# Nanobody substitutions against a HicB family protein

Our target is a HicB family protein from Acaryochloris marina, possibly a single domain of it: MKYKGYESVVEFDANDQIFFGRVLGIRDVIAFDGQTADELKQSFHNVIDDYLADCQQVGKDPSQSK

Our starting nanobody, numbered sequentially along the chain: DVQLQESGGGSVQAGGSLTLSCTASGLVSSIKDVGWYRQAPGKERELIATITKYGITLYKDSVQGRFIITRDNTGDNTKSTVTLQMNRLKPEDTAVYYCNTIGTPTGPGTWGQGTRVTVSS

A model of the two together, with the target as the first chain:
């Protein structure tokens, strides 16, 4: 998935029936999950928005996704 | 708003273990993903372990296999305790440890005072 220039990979855990993903191209270990595709997409957006807010607070350049 | 309080820090010899706890107060039902961070003197705070709202875990390589993040529930939290079990501790694990929410719709949580971990050789 893509959001605000960030990419993620998504997997499905069949045992627990959970979609989960991790954000690519950054050093922080950011994960997210959801029981539906819509919840997963919203979770991805939320964790990216949090990352950008943290970067702004500490003056970190968020373009590290490249 | 929700606040997370850290506890369980202390001093331990290298090779020892400690268990940290992250206890929520305020609007507990808004808690989704939770992360453990640490900050050594003169260094940036780093995210070292994450547990998602449904229990998926992700660890930084420096702690993978030694630290275990767990939570009492997934989804809607009526008990809001997230735990970091730290095993085979090393002097480089010495830091102040913080927990915070990740990816909440109401915005980021507030940073607590943290809990100090000192690992002596």
């Amino acid at each position: 998935m893509k959001y605000k220039g960030y990419e993620s990979v998504v997997e499905f855990d069949a045992n627990d029936q959970i979609f989960f993903g991790r954000v690519l191209g950054i050093r922080d270990v950011i994960a997210f999950d959801g029981q539906t595709a819509d919840e997963l997409k919203q979770s991805f957006h939320n964790v990216i928005d949090d990352y950008l807010a943290d970067c702004q607070q500490v003056g970190k350049d968020p373009s590290q996704s490249k | 708003d929700v606040q997370l309080q850290e506890s369980g820090g202390g001093s331990v010899q290298a090779g020892g273990s400690l268990t940290l706890s992250c206890t929520a107060s305020g609007l507990v039902s808004s808690i989704k993903d939770v992360g453990w961070y640490r900050q050594a003197p003169g260094k940036e705070r780093e995210l070292i372990a994450t547990i998602t709202k449904y229990g998926i875990t992700l660890y930084k390589d420096s702690v993978q296999g030694r630290f275990i993040i767990t939570r009492d529930n997934t989804g809607d939290n009526t008990k809001s305790t997230v735990t970091l079990q730290m095993n085979r501790l090393k002097p480089e694990d010495t830091a102040v440890y913080y927990c915070n929410t990740i990816g909440t719709p109401t915005g980021p949580g507030t940073w607590g005072q943290g809990t100090r971990v000192t690992v002596s050789s």

Every structure here, and every gain, loss or tie, is computed rather than measured.

## 1. Tyr59 to Gly and Gly103 to Leu

Honestly, the Tyr59 to Gly, Gly103 to Leu mutant looks like a big step backward from the start in predicted binding. Our Tyr59, in CDR2, only grazes target Val29, while Gly103, in CDR3, hydrogen bonds through its backbone to target Asn46 and Asp50. The mutant finds no reliable pose. Leucine may crowd that close approach, but either substitution could be responsible.

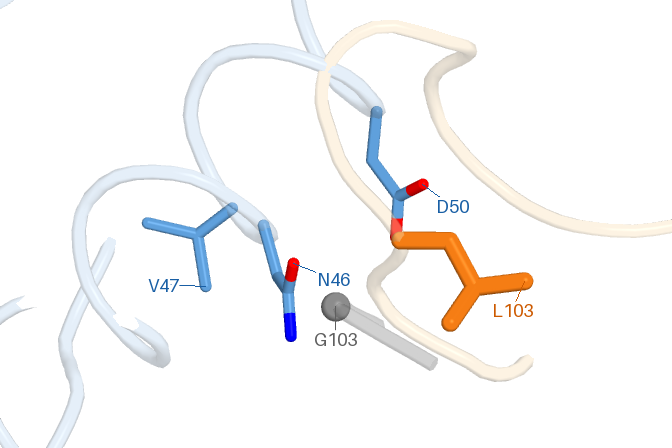
Gly103 to Leu, laid onto the earlier pose, with the old residue gray, the new one orange, and target Asn46, Val47 and Asp50 blue. In every panel, a dashed line is a polar contact in that particular model; some don't hold up in repeat predictions, and the text doesn't count them.

## 2. Lys32 to Ser

The predicted effect of Lys32 to Ser on binding is an improvement. Neither residue at this CDR1 position keeps a steady hold on the target, so the contacts don't tell us why. This mutant becomes the current lead.

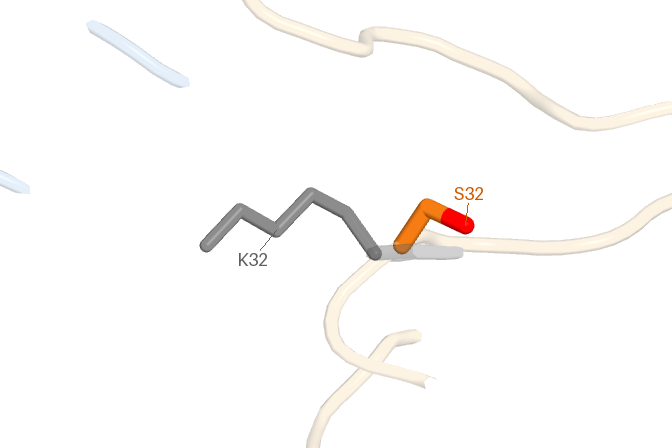
Lys32 to Ser, with no target residue close enough to draw.

## 3. Asp33 to Trp and Ile56 to Val

The mutant with Asp33 to Trp and Ile56 to Val is predicted to be less able to bind than the current lead. Our Asp33, in CDR1, sits near the target's own Asp33. Tryptophan removes that repulsion and rests against target Ser43, while Val56 in CDR2 keeps isoleucine's contact with target Phe20. But our Lys53 loses its salt bridge to target Asp33, so perhaps the pair unsettles CDR2. We keep neither.

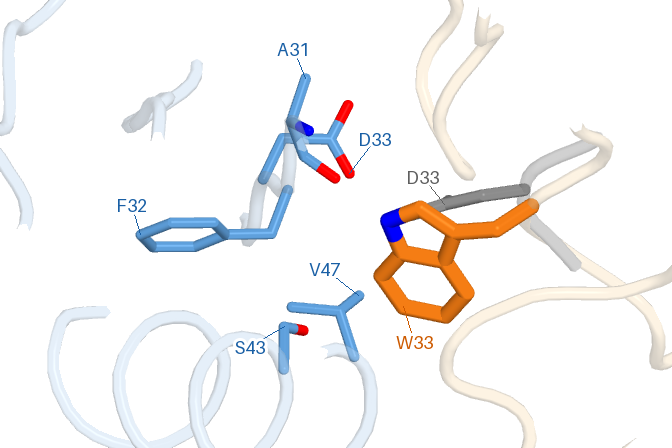
Asp33 to Trp, with target Ala31, Phe32, Asp33, Ser43 and Val47.

## 4. Thr50 to Glu

Thr50 to Glu, placed in the current lead, shifts predicted binding very unfavorably. This CDR2 threonine lies against target Ala31, and with glutamate no convincing complex emerges. A longer, charged side chain probably cannot fit against this largely nonpolar stretch.

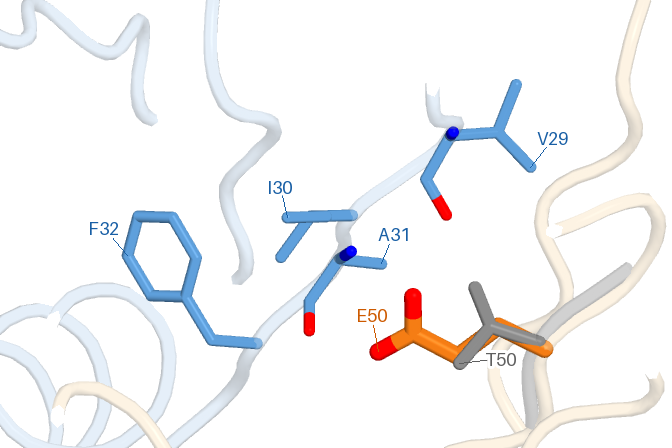
Thr50 to Glu, laid onto the earlier pose, with target Val29, Ile30, Ala31 and Phe32.

## 5. Lys53 to Asp and Thr101 to Lys

After Lys53 to Asp and Thr101 to Lys, we expect a large loss in affinity. Our Lys53, in CDR2, forms salt bridges with target Asp33 and Glu39 and hydrogen bonds to target Ser43. Thr101, in CDR3, merely brushes target Asp50. The mutant's placement is uncertain. Putting an acid among acids is the likelier culprit, though we haven't separated the substitutions.

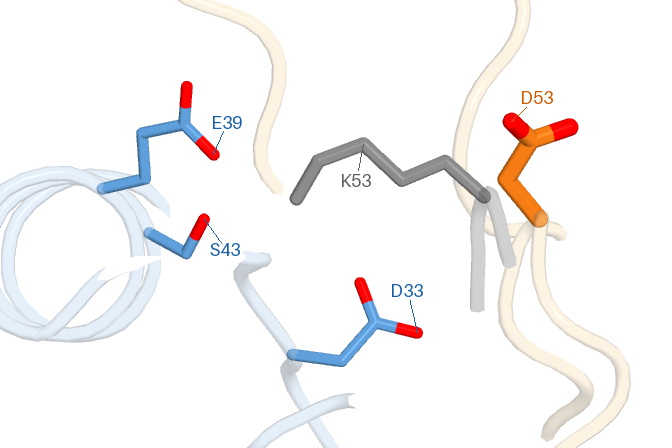
Lys53 to Asp, with target Asp33, Glu39 and Ser43.

## 6. Tyr54 to Asp and Gly103 to Tyr

In predicted binding, Tyr54 to Asp with Gly103 to Tyr makes the binder far inferior to the current lead. Our Tyr54, in CDR2, covers target Ile18 and Asp33 through Gln35, and hydrogen bonds to target Glu39. Aspartate gives up the ring and brings negative charge to an acidic patch, while tyrosine at 103 may obstruct the backbone's approach to the target helix. Either could explain why no dependable pose appears.

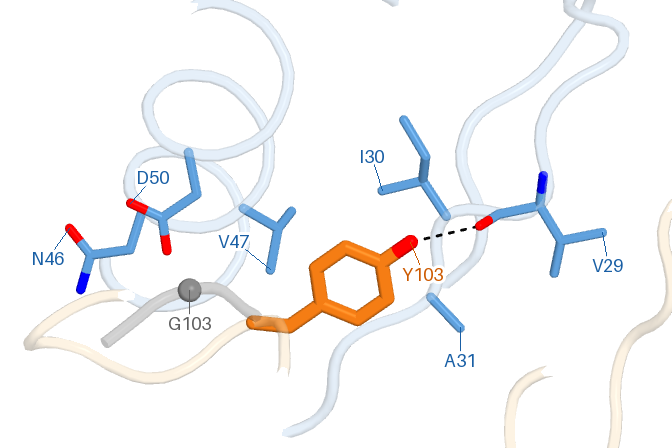
Gly103 to Tyr, with target Val29, Ile30, Ala31, Asn46, Val47 and Asp50.

## 7. Ile56 to Leu and Gly107 to Leu

Honestly, the Ile56 to Leu, Gly107 to Leu mutant looks like a wash in predicted binding. Leu56 leans on target Phe20 just as isoleucine does. In CDR3, Gly107 skims target Asp50, and its replacement makes no lasting contact. With nothing evidently gained, the current lead stands.

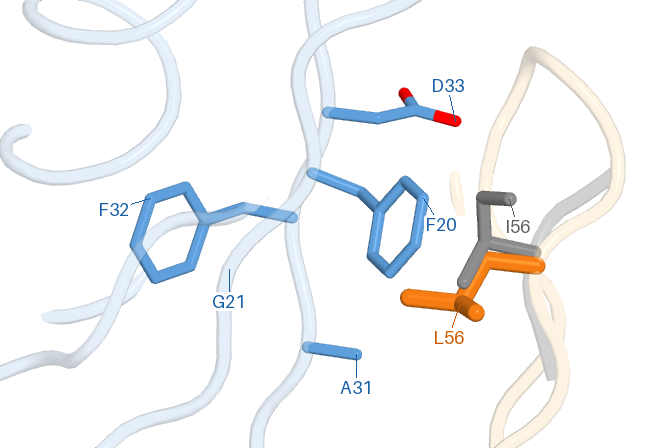
Ile56 to Leu, with target Phe20, Gly21, Ala31, Phe32 and Asp33.

## 8. Gly107 to Tyr

The computed effect of Gly107 to Tyr, judged against the current lead, is a large reduction in binding. We go from a glancing contact with target Asp50 to no trustworthy pose. Leucine was tolerated here in the previous mutant, so glycine itself seems dispensable. Perhaps the rigid aromatic ring is harder for this loop to accommodate.

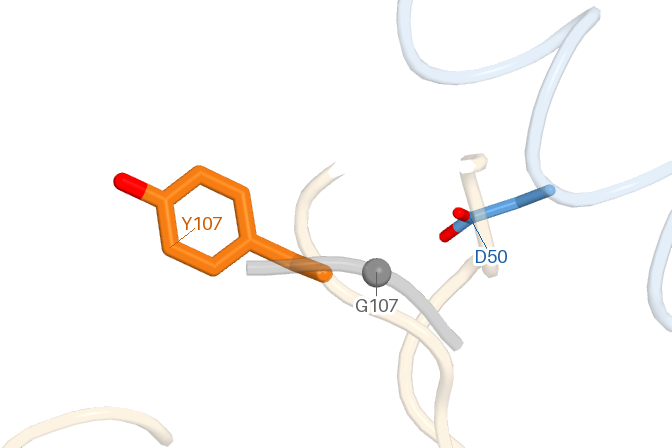
Gly107 to Tyr, laid onto the earlier pose, with target Asp50.

## 9. Ile102 to Tyr and Pro105 to Arg

The mutant with Ile102 to Tyr and Pro105 to Arg is predicted to be better able to bind. Our Ile102, in CDR3, rests on target Val47. Tyrosine keeps that contact, reaches target Ile30 and hydrogen bonds to the backbone of target Ala31, linking helix and strand. Arg105, like proline, only grazes target Asn46. The contacts point toward tyrosine, but the gain belongs to the pair, and both enter the current lead.

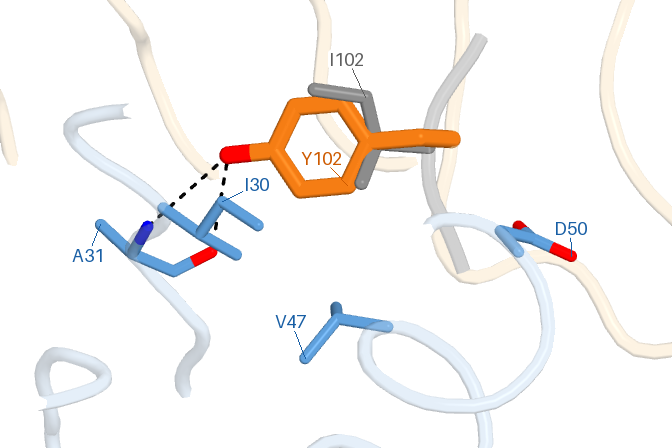
Ile102 to Tyr, with target Ile30, Ala31, Val47 and Asp50.

## 10. Tyr54 to Trp

Tyr54 to Trp, placed in the current lead, shifts predicted binding unfavorably. Tryptophan retains most of tyrosine's packing and its backbone hydrogen bond to target Asp33, but loses contact with target Glu39. Next door, our Lys53 loses its salt bridges to both acids. A large ring alone seems insufficient, and reaching Glu39 with a polar group may matter.

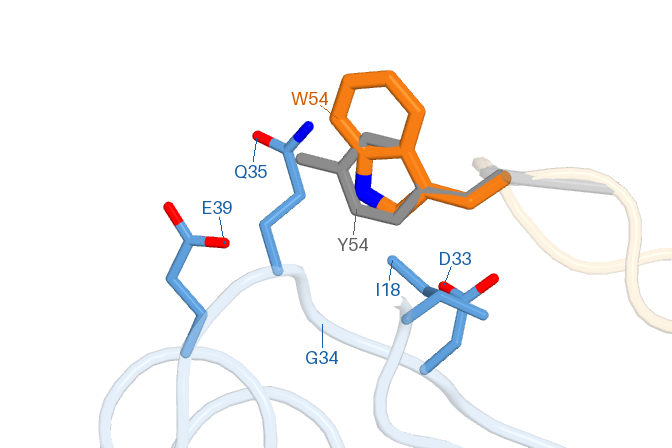
Tyr54 to Trp, with target Ile18, Asp33, Gly34, Gln35 and Glu39.

## 11. Tyr54 to Arg and Tyr102 to Phe

After Tyr54 to Arg and Tyr102 to Phe, we expect parity in affinity with the current lead. Arginine still lies along target Ile18 and Gln35, and forms salt bridges with target Asp33 and Glu39, which fits the idea that this position needs a polar tip. Phe102, lacking the hydroxyl, loses the bond to target Ala31 and settles against target Val47, Asp50 and Tyr51. Gains and losses may cancel, and we keep both tyrosines.

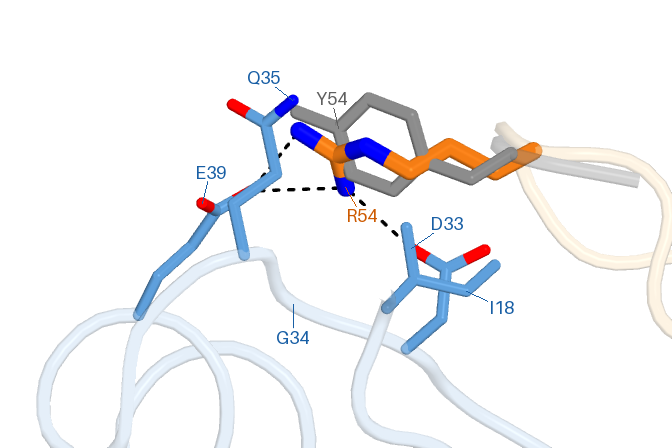
Tyr54 to Arg, with target Ile18, Asp33, Gly34, Gln35 and Glu39.

## 12. Lys53 to Arg and Tyr102 to Leu

In predicted binding, Lys53 to Arg with Tyr102 to Leu makes the binder inferior to the current lead. Arginine preserves the salt bridges to target Asp33 and Glu39, though not the bond to Asp33's backbone. Leu102 gives up target Ile30, Ala31 and Val47 and scarcely reaches target Asp50. That looks like the larger sacrifice, although we can't apportion the loss.

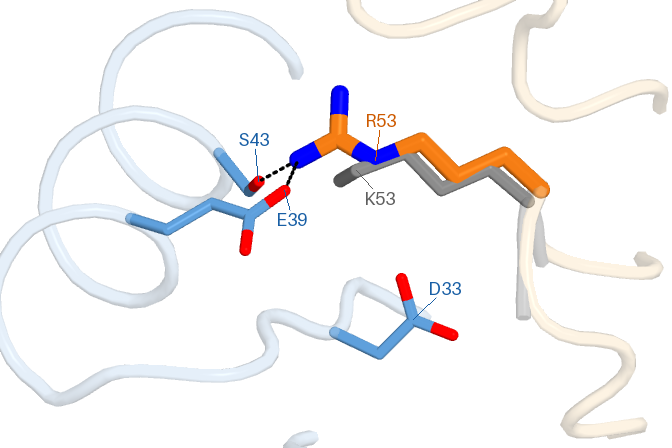
Lys53 to Arg, with target Asp33, Glu39 and Ser43.

## 13. Gly107 to Asn and Pro108 to His

Honestly, the Gly107 to Asn, Pro108 to His mutant looks like a tie in predicted binding. Asn107 brushes target Asp50 and Ala53, and His108 extends proline's packing from target Asp50 to Asp54. Meanwhile our Tyr102 slips off target Ile30. Extra contact along the helix brings no net benefit here, so the current lead stays.

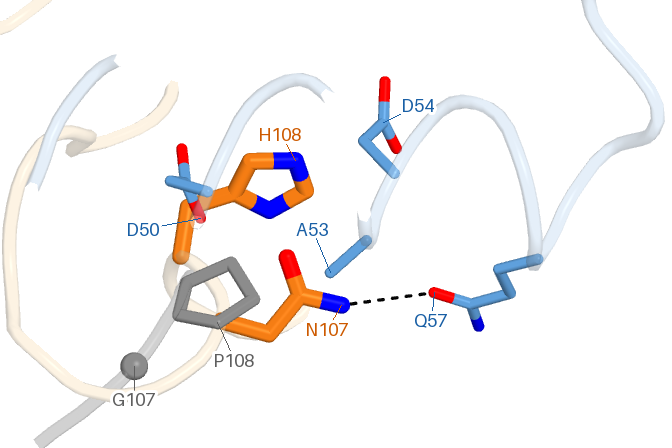
Pro108 to His and Gly107 to Asn, with target Asp50, Ala53, Asp54 and Gln57.

## 14. Thr52 to Val

The predicted effect of Thr52 to Val on binding is a reduction. This is a clean comparison, because valine has nearly threonine's shape, with a methyl replacing the hydroxyl. This CDR2 position still sits on target Ala31, Phe32 and Asp33, but its hydrogen bond to Asp33 disappears, as do our Lys53's bonds to that residue. The hydroxyl probably helps anchor the loop.

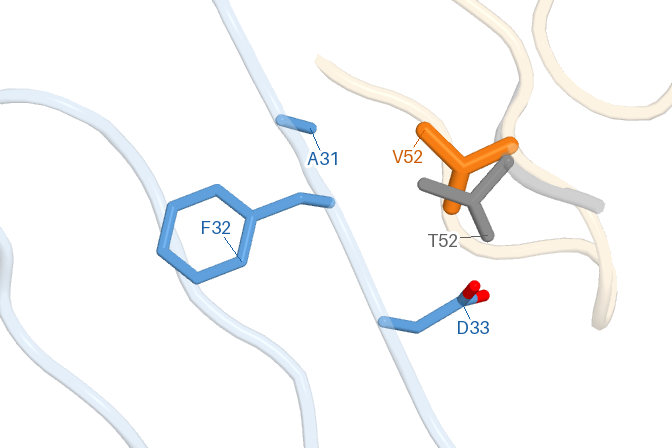
Thr52 to Val, with target Ala31, Phe32 and Asp33.

## 15. Tyr102 to His and Arg105 to Ile

The mutant with Tyr102 to His and Arg105 to Ile is predicted to be less able to bind. The smaller histidine only grazes target Ala31, Val47 and Asp50, losing tyrosine's packing and hydrogen bond. Ile105 stays marginal beside target Asn46, and our Lys53 lets go of target Asp33 and Ser43. Weaker packing at 102 is a plausible cause, but removing a positive charge could contribute.

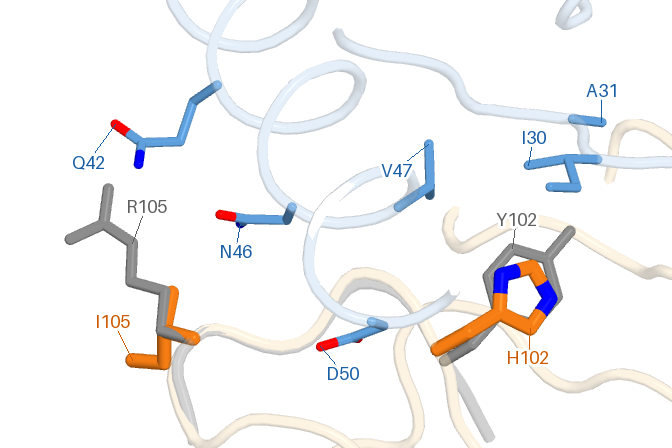
Tyr102 to His and Arg105 to Ile, with target Ile30, Ala31, Gln42, Asn46, Val47 and Asp50.

## 16. Leu58 to Met

Leu58 to Met, placed in the current lead, leaves predicted binding about where it was. Both CDR2 side chains lie on target Arg22 and Ala31, with methionine trading target Val29 for Phe20. It looks like an even exchange of nonpolar contact, and leucine stays.

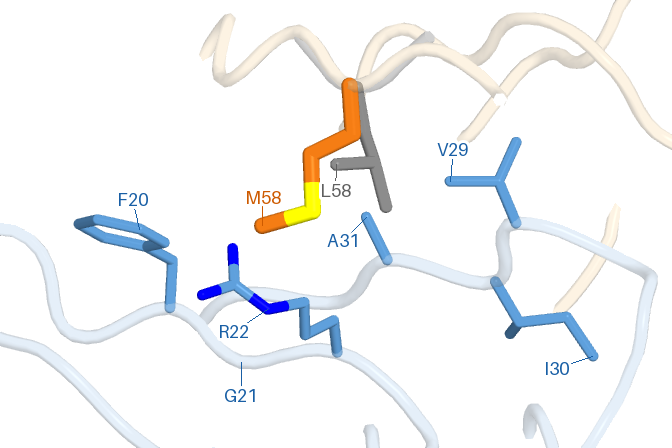
Leu58 to Met, with target Phe20, Gly21, Arg22, Val29, Ile30 and Ala31.

## 17. Thr104 to Gln

After Thr104 to Gln, we expect roughly the same affinity as the current lead. This CDR3 threonine lightly touches target Asn46 and Asp50. Glutamine's backbone gains a hydrogen bond to that Asp50, while our Pro108 loses its packing there. The two may offset each other, and we don't adopt the substitution.

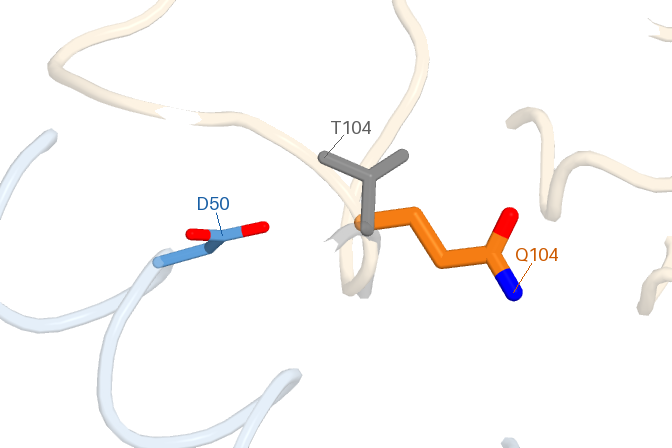
Thr104 to Gln, with target Asp50.

## 18. Thr52 to Met and Tyr54 to Trp

In predicted binding, Thr52 to Met with Tyr54 to Trp makes the binder far inferior to the current lead, and no credible pose emerges. Both hydroxyls that bond to target Asp33 and Glu39 are gone. Tryptophan alone cost less, so methionine apparently adds to the damage, perhaps by crowding the target strand.

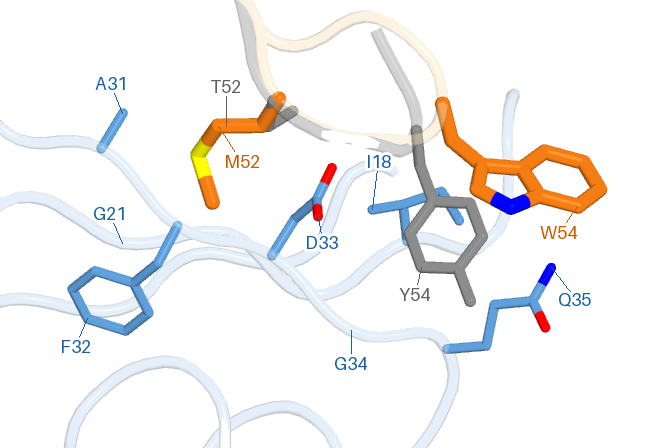
Tyr54 to Trp and Thr52 to Met, laid onto the earlier pose, with target Ile18, Gly21 and Ala31 through Gln35.

## 19. Asp33 to Asn and Thr104 to Tyr

Honestly, the Asp33 to Asn, Thr104 to Tyr mutant looks like an improvement in predicted binding. Asparagine removes the negative charge facing target Asp33 without tryptophan's bulk. Tyr104 makes only light contacts, with target Asp33, Glu39, Ser43 and Asp50. Our Arg105 now packs against target Asp50 and forms a salt bridge with target Asp54, although our Lys53 loses its own salt bridges. Relieved repulsion and a better seated CDR3 may both help. We can't credit either substitution alone, and we keep both.

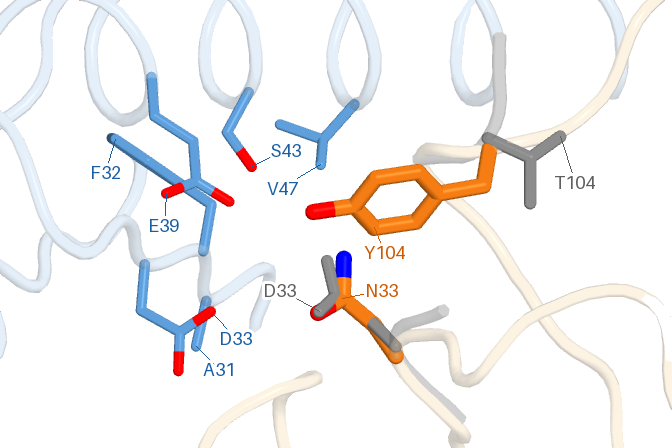
Asp33 to Asn and Thr104 to Tyr, with target Ala31, Phe32, Asp33, Glu39, Ser43 and Val47.

## What this target wants

Our best design carries Ser32, Asn33, Tyr102, Tyr104 and Arg105. It has a confidently modelled interface and is predicted to bind far better than the start.

Its sequence is: DVQLQESGGGSVQAGGSLTLSCTASGLVSSISNVGWYRQAPGKERELIATITKYGITLYKDSVQGRFIITRDNTGDNTKSTVTLQMNRLKPEDTAVYYCNTYGYRTGPGTWGQGTRVTVSS

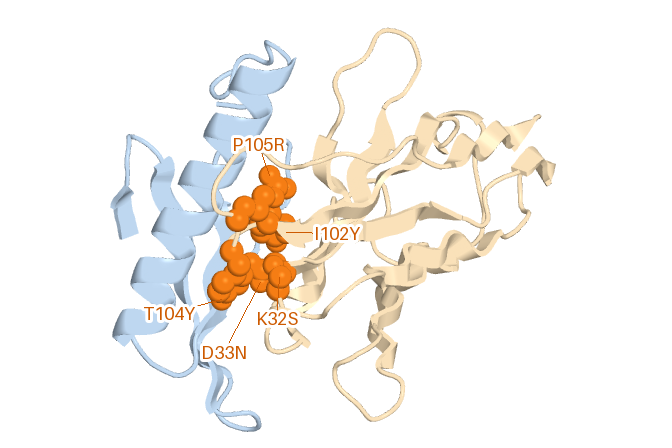
The final complex, with the target pale blue, the binder pale orange, and side chains that differ from the start as orange spheres.

The predictions favor a CDR2 that fits closely against the target's strands. That means small Thr50 on target Ala31, a hydroxyl at 52 for target Asp33, and a long side chain with a polar tip at 54, tyrosine or possibly arginine, reaching target Glu39. Positions 56 and 58 suit medium-sized nonpolar residues. In the framework, our Leu47 and Lys60 hold the target's loop around Val29, though neither was varied.

In CDR3, the predictions favor an aromatic residue at 102, with tyrosine spanning target Val47 and the Ala31 backbone. They also favor keeping Gly103 against target Asn46 and Asp50, and Arg105 near target Asp54, although all three positions were changed only in pairs. In CDR1 they favor serine over lysine at 32, and tentatively a small neutral residue at 33.

Against this acidic surface, the predictions argue for avoiding negative charge at 50 and probably at 33, 53 and 54, even though Lys53's salt bridges appear dispensable. They also discourage tryptophan at 54, tyrosine at 107 and losing the hydroxyl at 52.